# Fitting a nanobody to an actinomycete SCO family protein

A protein surface made largely of loops poses a chemical problem: exposed backbone, nonpolar side chains and charges lie close together, and a binder must cover the greasy parts without stranding polar groups away from water. The target here, an SCO family protein from Actinomycetes, presents such a surface, bordered by short stretches of strand and helix.

Target sequence: MSPVRALAATCAAALLLAGCGSGGASSAPAPAPSAEAFHGVEPDPVPERPAFVLRTTSGERYDFQAETRGRPTLLYFGYTNCPDECPTAMADISAALRSTPADLRDQVQVVFVTTDPDRDTPQILREWLDKFSTDYVGLVGTQAEVDLAQRNTGLTPAKKGGDVPTLPGRPNEHVHKPGTAPHTHDRPLGYGVGHANVIFAFDTRDRLPVLYPGGVRPADIAADLPLLAQGDAP

Starting nanobody: QVQLVESGGGLVQAGGSLRLSCAASGIRIRFYDMAWYRQDPGKQRALVARIGSDGSTDYDDSVKGRFTISRDNAKNTVHLQMNSLKPEDTAVYYCNAQFKIYALDYWGQGTQVTVSS

Backbone model:
């Protein structure tokens, strides 16, 4: 007695229909530009919050990674004798924060590291930063310590340059006062420092999801602050 | 992740034209210096044309007056218009995006251009 008829292949047909249709499934879609993307330069892969130790303008040891951990943080390397880029970057940060609700604004740390520790004494740096906010952290150190902070952040260290023109017809790339005002006061204190003009923006996950080069608007920075405070990557 | 995807390559007769396109994703090209490089077999990549984030352009001497680089930041694309093509223009052409301040440097997979005599 062989009910071999009960082995009728009706179950096998159902499995074939399920398996063949998914072979053309597209790979995961490539990331596309989106409205949630940050309004700056987005490194890939996303770097971590850098480690370095400097001193505050009050003389206290400042471990950047430990002091800023878990907080949205704006970091800038500059110097007080910078004629344009540094005060513009700091004003842009301040404008972005002023347009931001207080509960978000108060979470954001702003850290300024001098690239010219020979001239930027703790007092000079503090007084200069106070023009923008009394809450901004100013950091000083030896030139070697400041250079290391820049390297650990992913920059080539700033370089003291002679920005005094010495040859007619040879442009100094760091001196752009064409048609030069007759004032001898358009030039700060005898030398410039060549440094990267970029704001580093860290999120609450201790990542660097975005950089703001020169020409990024305060509104673009402000629009990103909620994402930085939530630790959302785009 | 950043992707640069080239298109518009192919076979063309000498004296003809091609338009290469590069579509970027994962970056906003408006912050980047964009470029086209070429690679001949067994050689290193060489710059063909560059367009800065400020719109400034720079060309290799061998292509000046024949090639035009352009960018469309709204569409996130870069183009190379290649006119008066010569057999010596035969190469793989690569799209490049560079942000020198932070040493970011991205490359496409390349597109073949072949110019027959």
């Amino acid at each position: 007695m062989s009910p071999v008829r009960a082995l009728a292949a009706t179950c096998a047909a159902a499995l074939l229909l399920a398996g063949c249709g998914s072979g053309g499934a597209s790979s995961a879609p490539a990331p596309a530009p989106s409205a949630e993307a940050f309004h700056g330069v987005e490194p890939d892969p996303v770097p971590e919050r850098p480690a370095f130790v400097l001193r505050t303008t009050s003389g206290e040891r400042y471990d950047f990674q430990a002091e800023t951990r878990g907080r949205p943080t704006l970091l800038y390397f500059g110097y007080t004798n910078c004629p344009d880029e540094c005060p513009t970057a700091m004003a842009d940060i301040s404008a972005a924060l002023r347009s931001t609700p207080a509960d978000l604004r108060d979470q954001v740390q702003v850290v300024f590291v001098t690239t010219d520790p020979d001239r930027d004494t703790p007092q000079i740096l503090r007084e200069w930063l106070d023009k923008f906010s009394t809450d901004y952290v100013g950091l000083v150190g030896t030139q070697a310590e400041v250079d290391l902070a820049q390297r650990n952040t992913g920059l080539t260290p700033a370089k003291k340059g002679g920005d005094v023109p010495t040859l007619p017809g040879r442009p100094n790339e760091h001196v752009h006062k064409p048609g030069t005002a007759p004032h001898t006061h358009d030039r700060p204190l005898g030398y410039g420092v060549g440094h990267a003009n970029v704001i580093f923006a860290f999120d609450t996950r201790d990542r660097l999801p975005v950089l703001y080069p020169g020409g990024v608007r305060p509104a673009d920075i402000a629009a990103d602050l909620p994402l930085l405070a939530q630790g959302d990557a785009p | 992740q950043v992707q640069l995807v080239e298109s518009g390559g192919g076979l063309v007769q000498a004296g003809g034209s091609l338009r290469l396109s590069c579509a970027a994703s994962g970056i906003r090209i408006r912050f980047y210096d964009m470029a086209w490089y070429r690679q001949d077999p067994g050689k290193q990549r060489a710059l063909v044309a560059r367009i800065g984030s400020d719109g400034s352009t720079d060309y290799d001497d061998s292509v000046k007056g024949r090639f035009t680089i352009s960018r469309d930041n709204a569409k996130n694309t870069v183009h190379l218009q290649m006119n008066s093509l010569k057999p010596e223009d035969t190469a793989v052409y690569y799209c490049n995006a560079q942000f020198k301040i932070y040493a970011l440097d991205y490359w496409g997979q390349g597109t073949q251009v072949t110019v027959s005599s």

Every statement about binding is inferred from computed structures, and nothing was measured. Numbering runs sequentially along each chain rather than following an antibody scheme. Residues belong to the binder unless identified as the target's.

Initially, CDR1 lies along target residues F38 to V41, with R30 forming a salt bridge to target D220. CDR3 meets a nonpolar patch that includes target V198, F200 and L211. Each mutant is built from, and compared with, the best design so far.

## 1. K100→G/A103→G

Neither of these CDR3 residues has a steady contact with the target. The mutant ranks better and becomes the best design so far. The glycines add almost no contact, but the binder settles differently: I101 reaches target L155, and R30 hydrogen-bonds to the backbone of target G215, while backbone bonds to target D44 disappear. Greater backbone freedom may help the loop seat its nonpolar residues.

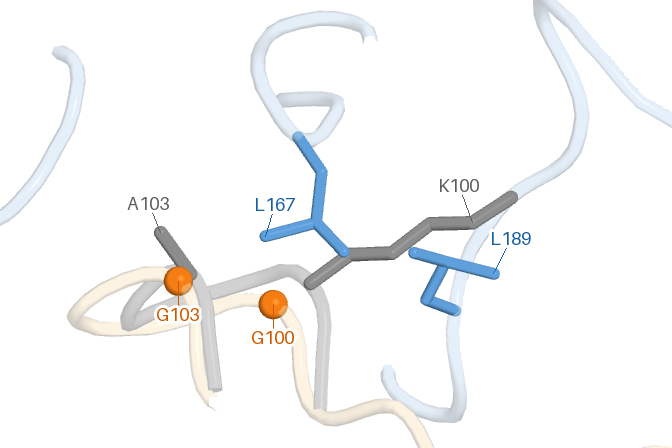
K100→G/A103→G near target L167 and L189, with the old binder laid onto the new pose, old side chains gray, new ones orange and target residues blue. Dashes in these pictures mark polar contacts in a single prediction; the text follows the consensus of the predictions, so the two can differ.

## 2. G26→P/F31→Y

In CDR1, the G26 backbone hydrogen-bonds to target E36, and F31 rests against target G40, V41 and P213. Predicted binding is reduced. Y31 keeps those contacts and adds hydrogen bonds to target D220 and the H39 backbone, but P26 loses the bond to target E36. Proline lacks an amide hydrogen and restricts the backbone, which may be costly in this setting.

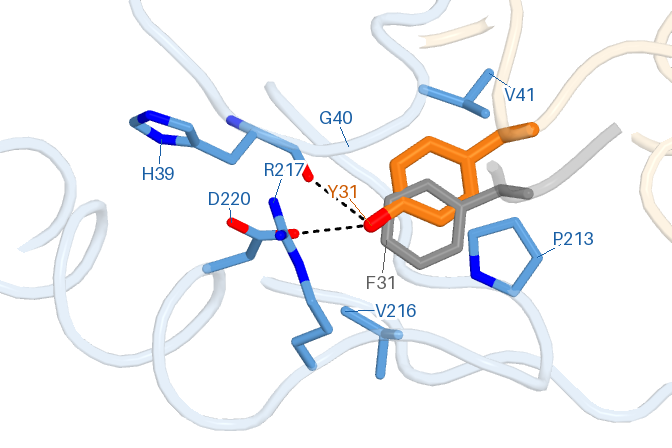
F31→Y beside target H39, V41, P213 and D220.

## 3. R28→D/D33→Q/L104→V/Y106→H

R28 hydrogen-bonds to the backbone of target E36 and F38, and L104 touches target P43. D33 and Y106 only graze the target. The combination is predicted to be highly damaging. D28 and H106 make no steady contact, Q33 meets target G169, and V104 moves to target V41. Aspartate cannot replace arginine as a donor to backbone carbonyls, a plausible part of the loss.

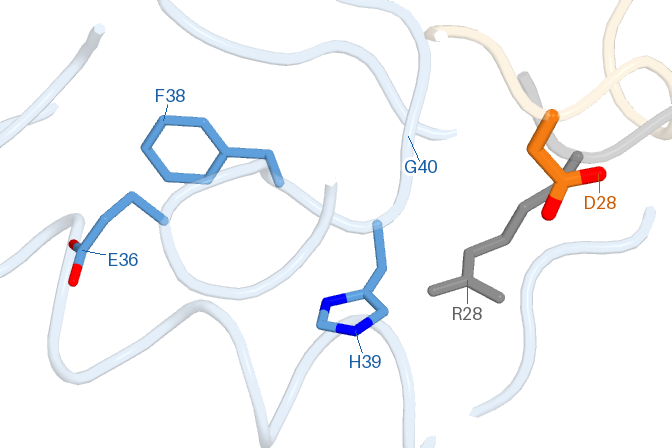
R28→D beside target E36, F38 and H39.

## 4. F31→Y/Q98→Y

F31 covers target G40, V41 and P213, while Q98 in CDR3 brushes target R170 and L189. The pair is predicted to be neutral and is not kept. Y31 makes the same contacts as phenylalanine. Y98 lies against target G169 and R170, and Y37 and R50 gain polar links to target E173. The contacts do not explain why these additions bring no benefit.

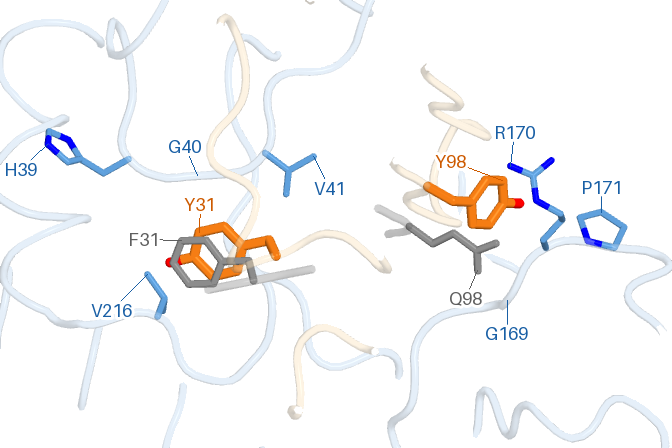
F31→Y/Q98→Y with target V41, G169 and R170.

## 5. F31→D/D33→S/R50→V/D105→G

Besides F31 on its nonpolar patch, this mutant alters the marginal D33, the contact-free D105, and R50, which sits against the like-charged target R187. It ranks far worse. The binder adopts a different pose, in which D31 merely skims target P45 and G105 forms a backbone bond with target G154. Replacing an interface ring with a carboxylate probably outweighs any relief of charge repulsion.

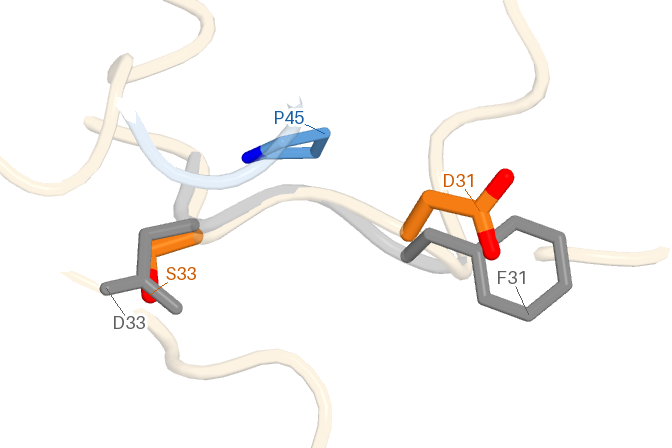
F31→D/D33→S with target P45, the old binder laid onto the new pose.

## 6. G26→P/S53→H

G26 supplies its backbone bond to target E36, whereas S53 in CDR2 has no steady partner. These changes are predicted to destabilize the complex. P26 only grazes target P33, H53 finds no partner, and R28 and R30 lose contacts with target H39 and G215, respectively. As in mutant 2, proline may unsettle this arrangement of CDR1.

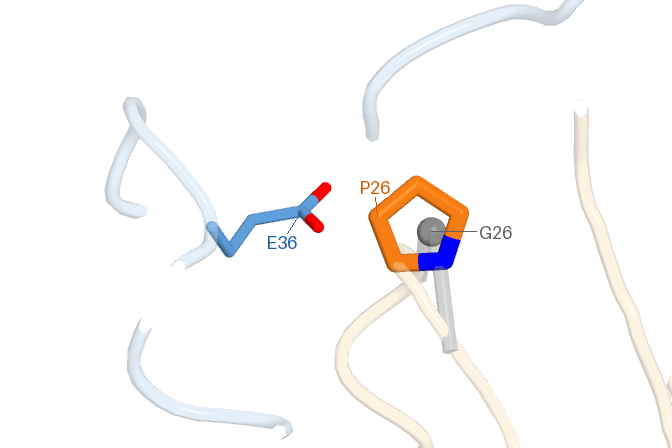
G26→P near target E36, the old binder laid onto the new pose.

## 7. R30→K/D33→L/F99→W/L104→V

R30 binds target D220 and the G215 backbone, F99 sits against target V41, L211 and P213, L104 touches target P43, and D33 is peripheral. Predicted binding is sharply reduced. K30 retains the salt bridge but not the backbone bond. W99 reaches further, to target L167 and V198, yet F31 loses target V41 and Y102 loses target F200. The larger ring may displace its neighbours.

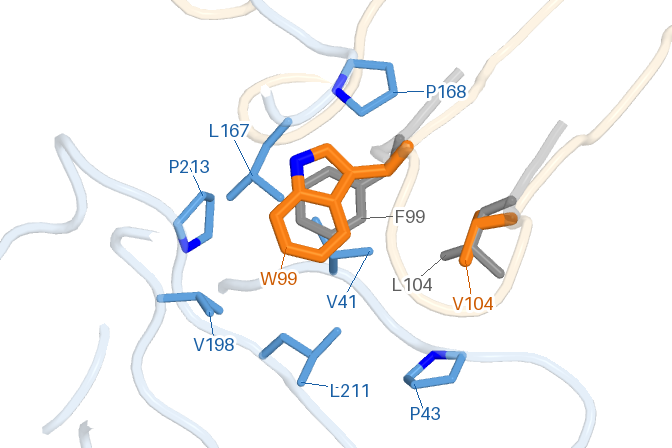
F99→W/L104→V among target V41, P43, L167, L211 and P213.

## 8. D33→E/F99→I

D33 lightly touches target L189 and G190, and F99 bridges target V41, L211 and P213. The mutant is predicted to be strongly deleterious. No reliable pose emerges, so new contacts cannot be read. Isoleucine is nonpolar but may fit poorly in place of a flat ring, although the longer acid could also contribute.

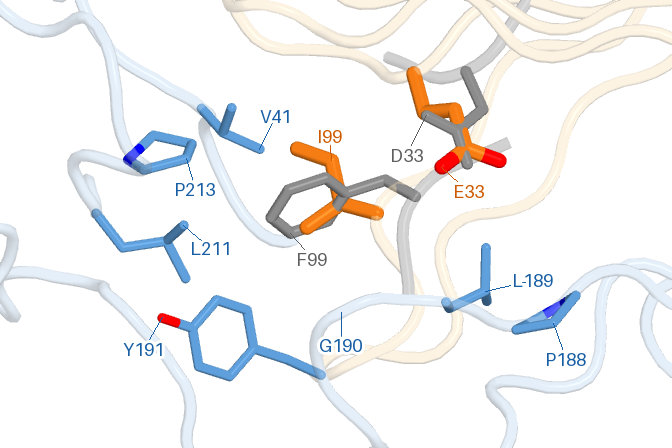
D33→E/F99→I with target V41, L189, L211 and P213.

## 9. Y32→R/F99→N/Y102→M/L104→A

Y32 and F99 share target V41, and L104 meets target P43. Y102 nestles among target P43, P47, G154, F200, L208 and L211 and hydrogen-bonds to the target T153 backbone. This mutant ranks much worse, and its position on the target is unresolved. Removing three rings and a leucine probably strips away too much nonpolar surface.

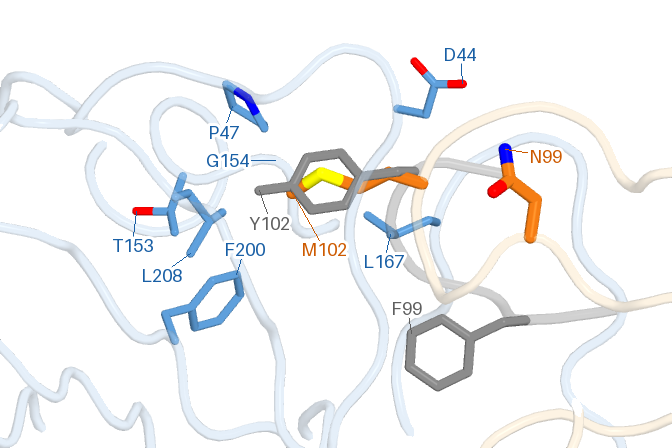
F99→N/Y102→M with target P47, T153, F200 and L208.

## 10. D33→N/Q98→Y

Both original residues lie at the rim, D33 near target L189 and G190, and Q98 near target R170 and L189. The changes are predicted to stabilize the complex and are carried forward. Y98 lies along target G169, R170 and P171. As in mutant 4, Y37 and R50 engage target E173, and N96 hydrogen-bonds to target R170. N33 has no steady contact, but removing its charge may ease the approach to that glutamate.

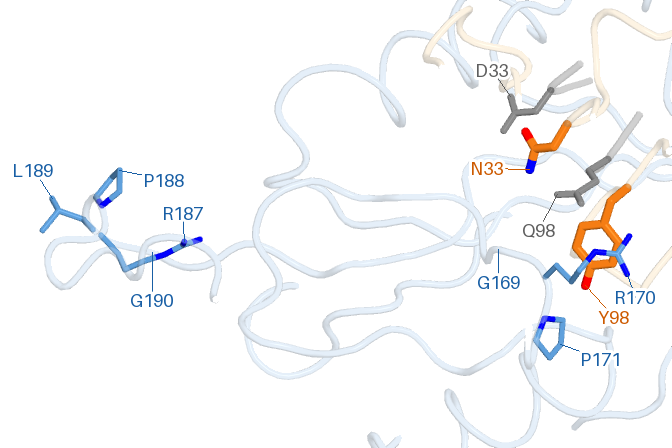
D33→N/Q98→Y beside target G169, R170, P171 and L189.

## 11. Y32→I/Y102→W

Y32 touches target V41, while Y102 occupies the hollow around target F200, L208 and L211 and bonds to the target T153 backbone. The predicted effect is severely damaging, with no dependable pose. Tryptophan is bulkier and lacks the hydroxyl, so it may misfit, but the lost ring at position 32 could matter as much.

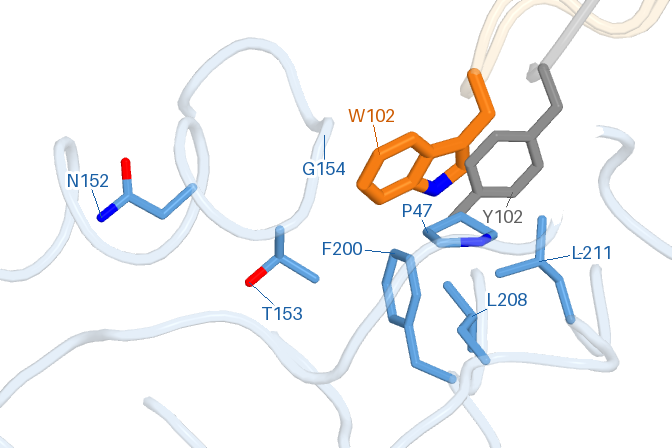
Y102→W among target T153, F200, L208 and L211.

## 12. Y98→G/G103→A

Y98 covers target G169 to P171, and G103 has no steady contact. The mutant is predicted to destabilize the complex greatly. Neither new residue engages the target, and the links from Y37 and R50 to target E173 vanish. The tyrosine probably supports this edge of the interface, though alanine may also constrain CDR3.

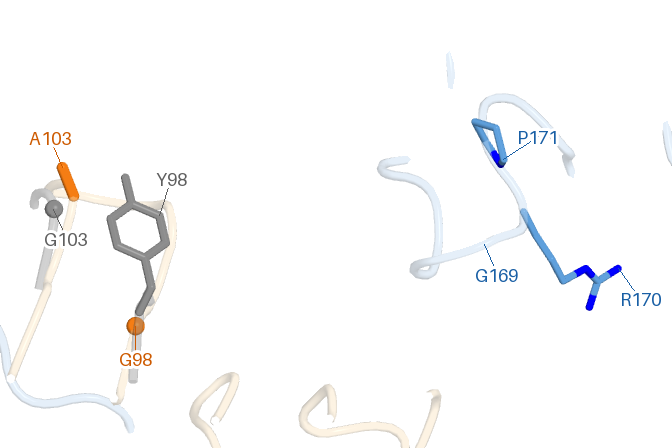
Y98→G/G103→A near target G169, R170 and P171.

## 13. G26→P/F31→Y/M34→K/S53→H

G26 now only brushes target E36, F31 still covers target G40, V41 and P213, and M34 and S53 lack steady contacts. Predicted binding is improved, and all four changes join the best design so far. P26 forms a backbone bond with target S34, Y31 hydrogen-bonds to target D220 and the R217 backbone, and H53 meets target P213. K34 makes no steady contact.

Three of these changes appeared earlier without a net gain. Proline may cost less now that G26 has no hydrogen bond to lose, but no change can be credited alone.

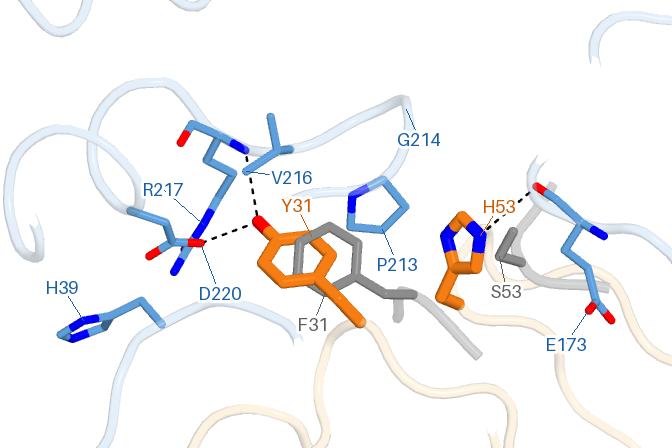
F31→Y/S53→H beside target H39, P213, R217 and D220.

## 14. I27→P/Y31→F/N96→H/D105→E

Y31 bonds to target R217 and D220, D105 forms a salt bridge with target R170, and I27 and N96 make only glancing contacts. This combination ranks far worse. The binder takes another pose, with E105 keeping the salt bridge, P27 and H96 out of contact, and F31 back on target G40 and V41. Both the missing hydroxyl and a second consecutive proline may contribute.

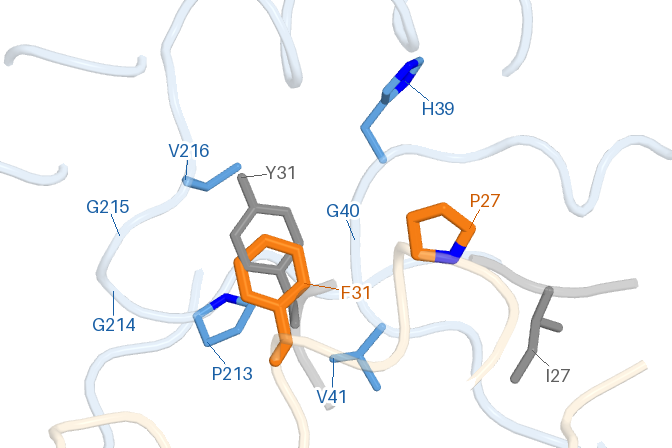
I27→P/Y31→F with target H39, G40, V41 and P213.

## 15. R50→K/D58→E

In CDR2, R50 now only skims target P171 and E173, and D58 has no steady partner. Predicted binding is unchanged, so the earlier residues stay. K50 forms a salt bridge with target E173, and E58 grazes target H176. An ion pair at the rim may barely repay the cost of displacing water.

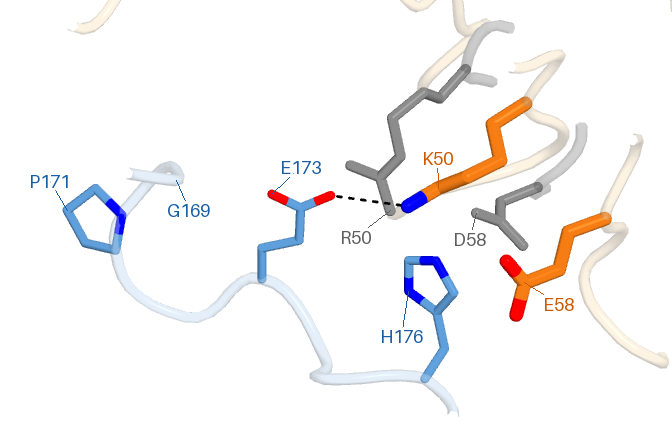
R50→K/D58→E near target P171, E173 and H176.

## 16. R28→P/Y32→A/N33→L/F99→L

R28 lies along target P33, A37 and H39, Y32 touches target V41 and bonds to the target E42 backbone, and N33 meets target E173. F99 spans target V41, L211 and P213. The changes are predicted to be very deleterious, and no trustworthy pose results. Weakening CDR1 and CDR3 together probably leaves too little to hold the binder in place.

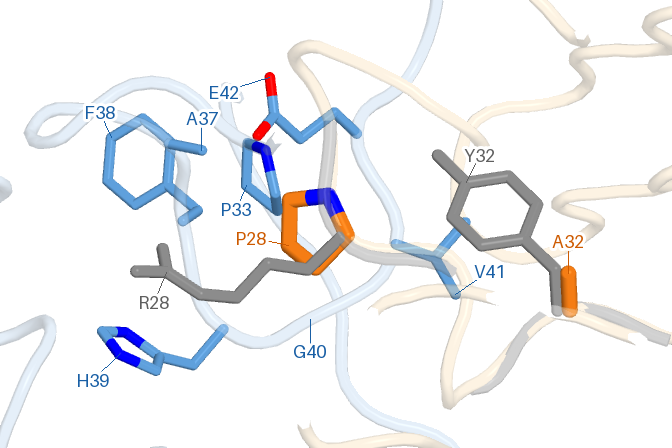
R28→P/Y32→A with target P33, A37, H39 and V41, the mutant laid onto the earlier design's pose.

## 17. I27→F/F99→D/G100→S/I101→V

F99 rests on target V41, L211 and P213, and I101 on target L155 and V198, while I27 and G100 are marginal. The mutant ranks worse. D99 retains only target V41, V101 trades its partners for target L211, and F27 and S100 add nothing. Poorer nonpolar coverage is the likely cause, though the contacts do not explain why the loss is milder than in other mutants at position 99.

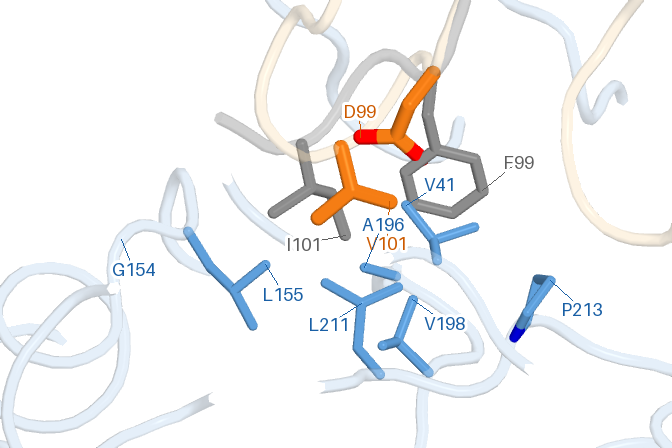
F99→D/I101→V among target V41, L155, V198 and L211.

## The resulting design

Mutant 13 is the best overall. It carries G26→P/F31→Y/D33→N/M34→K/S53→H/Q98→Y/K100→G/A103→G, ranks far better than the start, and has a confidently predicted interface.

Final sequence: QVQLVESGGGLVQAGGSLRLSCAASPIRIRYYNKAWYRQDPGKQRALVARIGHDGSTDYDDSVKGRFTISRDNAKNTVHLQMNSLKPEDTAVYYCNAYFGIYGLDYWGQGTQVTVSS

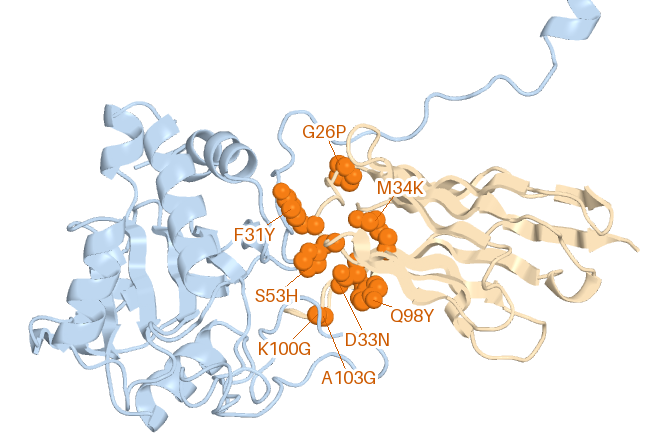
The whole final complex, with the target pale blue, the binder pale orange and side chains that differ from the start as orange spheres.

## What this target wants from a binder

The predictions favor a nonpolar CDR3 core: phenylalanine at 99 against target V41, L211 and P213, isoleucine at 101 against target L155 and V198, tyrosine at 102 by target L208 and the T153 backbone, and leucine at 104 on target P43. Glycines at 100 and 103 appear to help this loop fit, while Y98 and D105 engage target R170.

In CDR1, they favor side chains that combine packing with hydrogen bonding: R28 along the target's loop around A37, Y32 at target V41 and E42, and, in the final setting, Y31 reaching target D220.

The predictions argue against acids at 28, 31 or 99 and against replacing Y32, F99 or Y102, even with other nonpolar residues. Because every mutant combines changes, these preferences remain inferences, and an added contact alone does not ensure better predicted binding.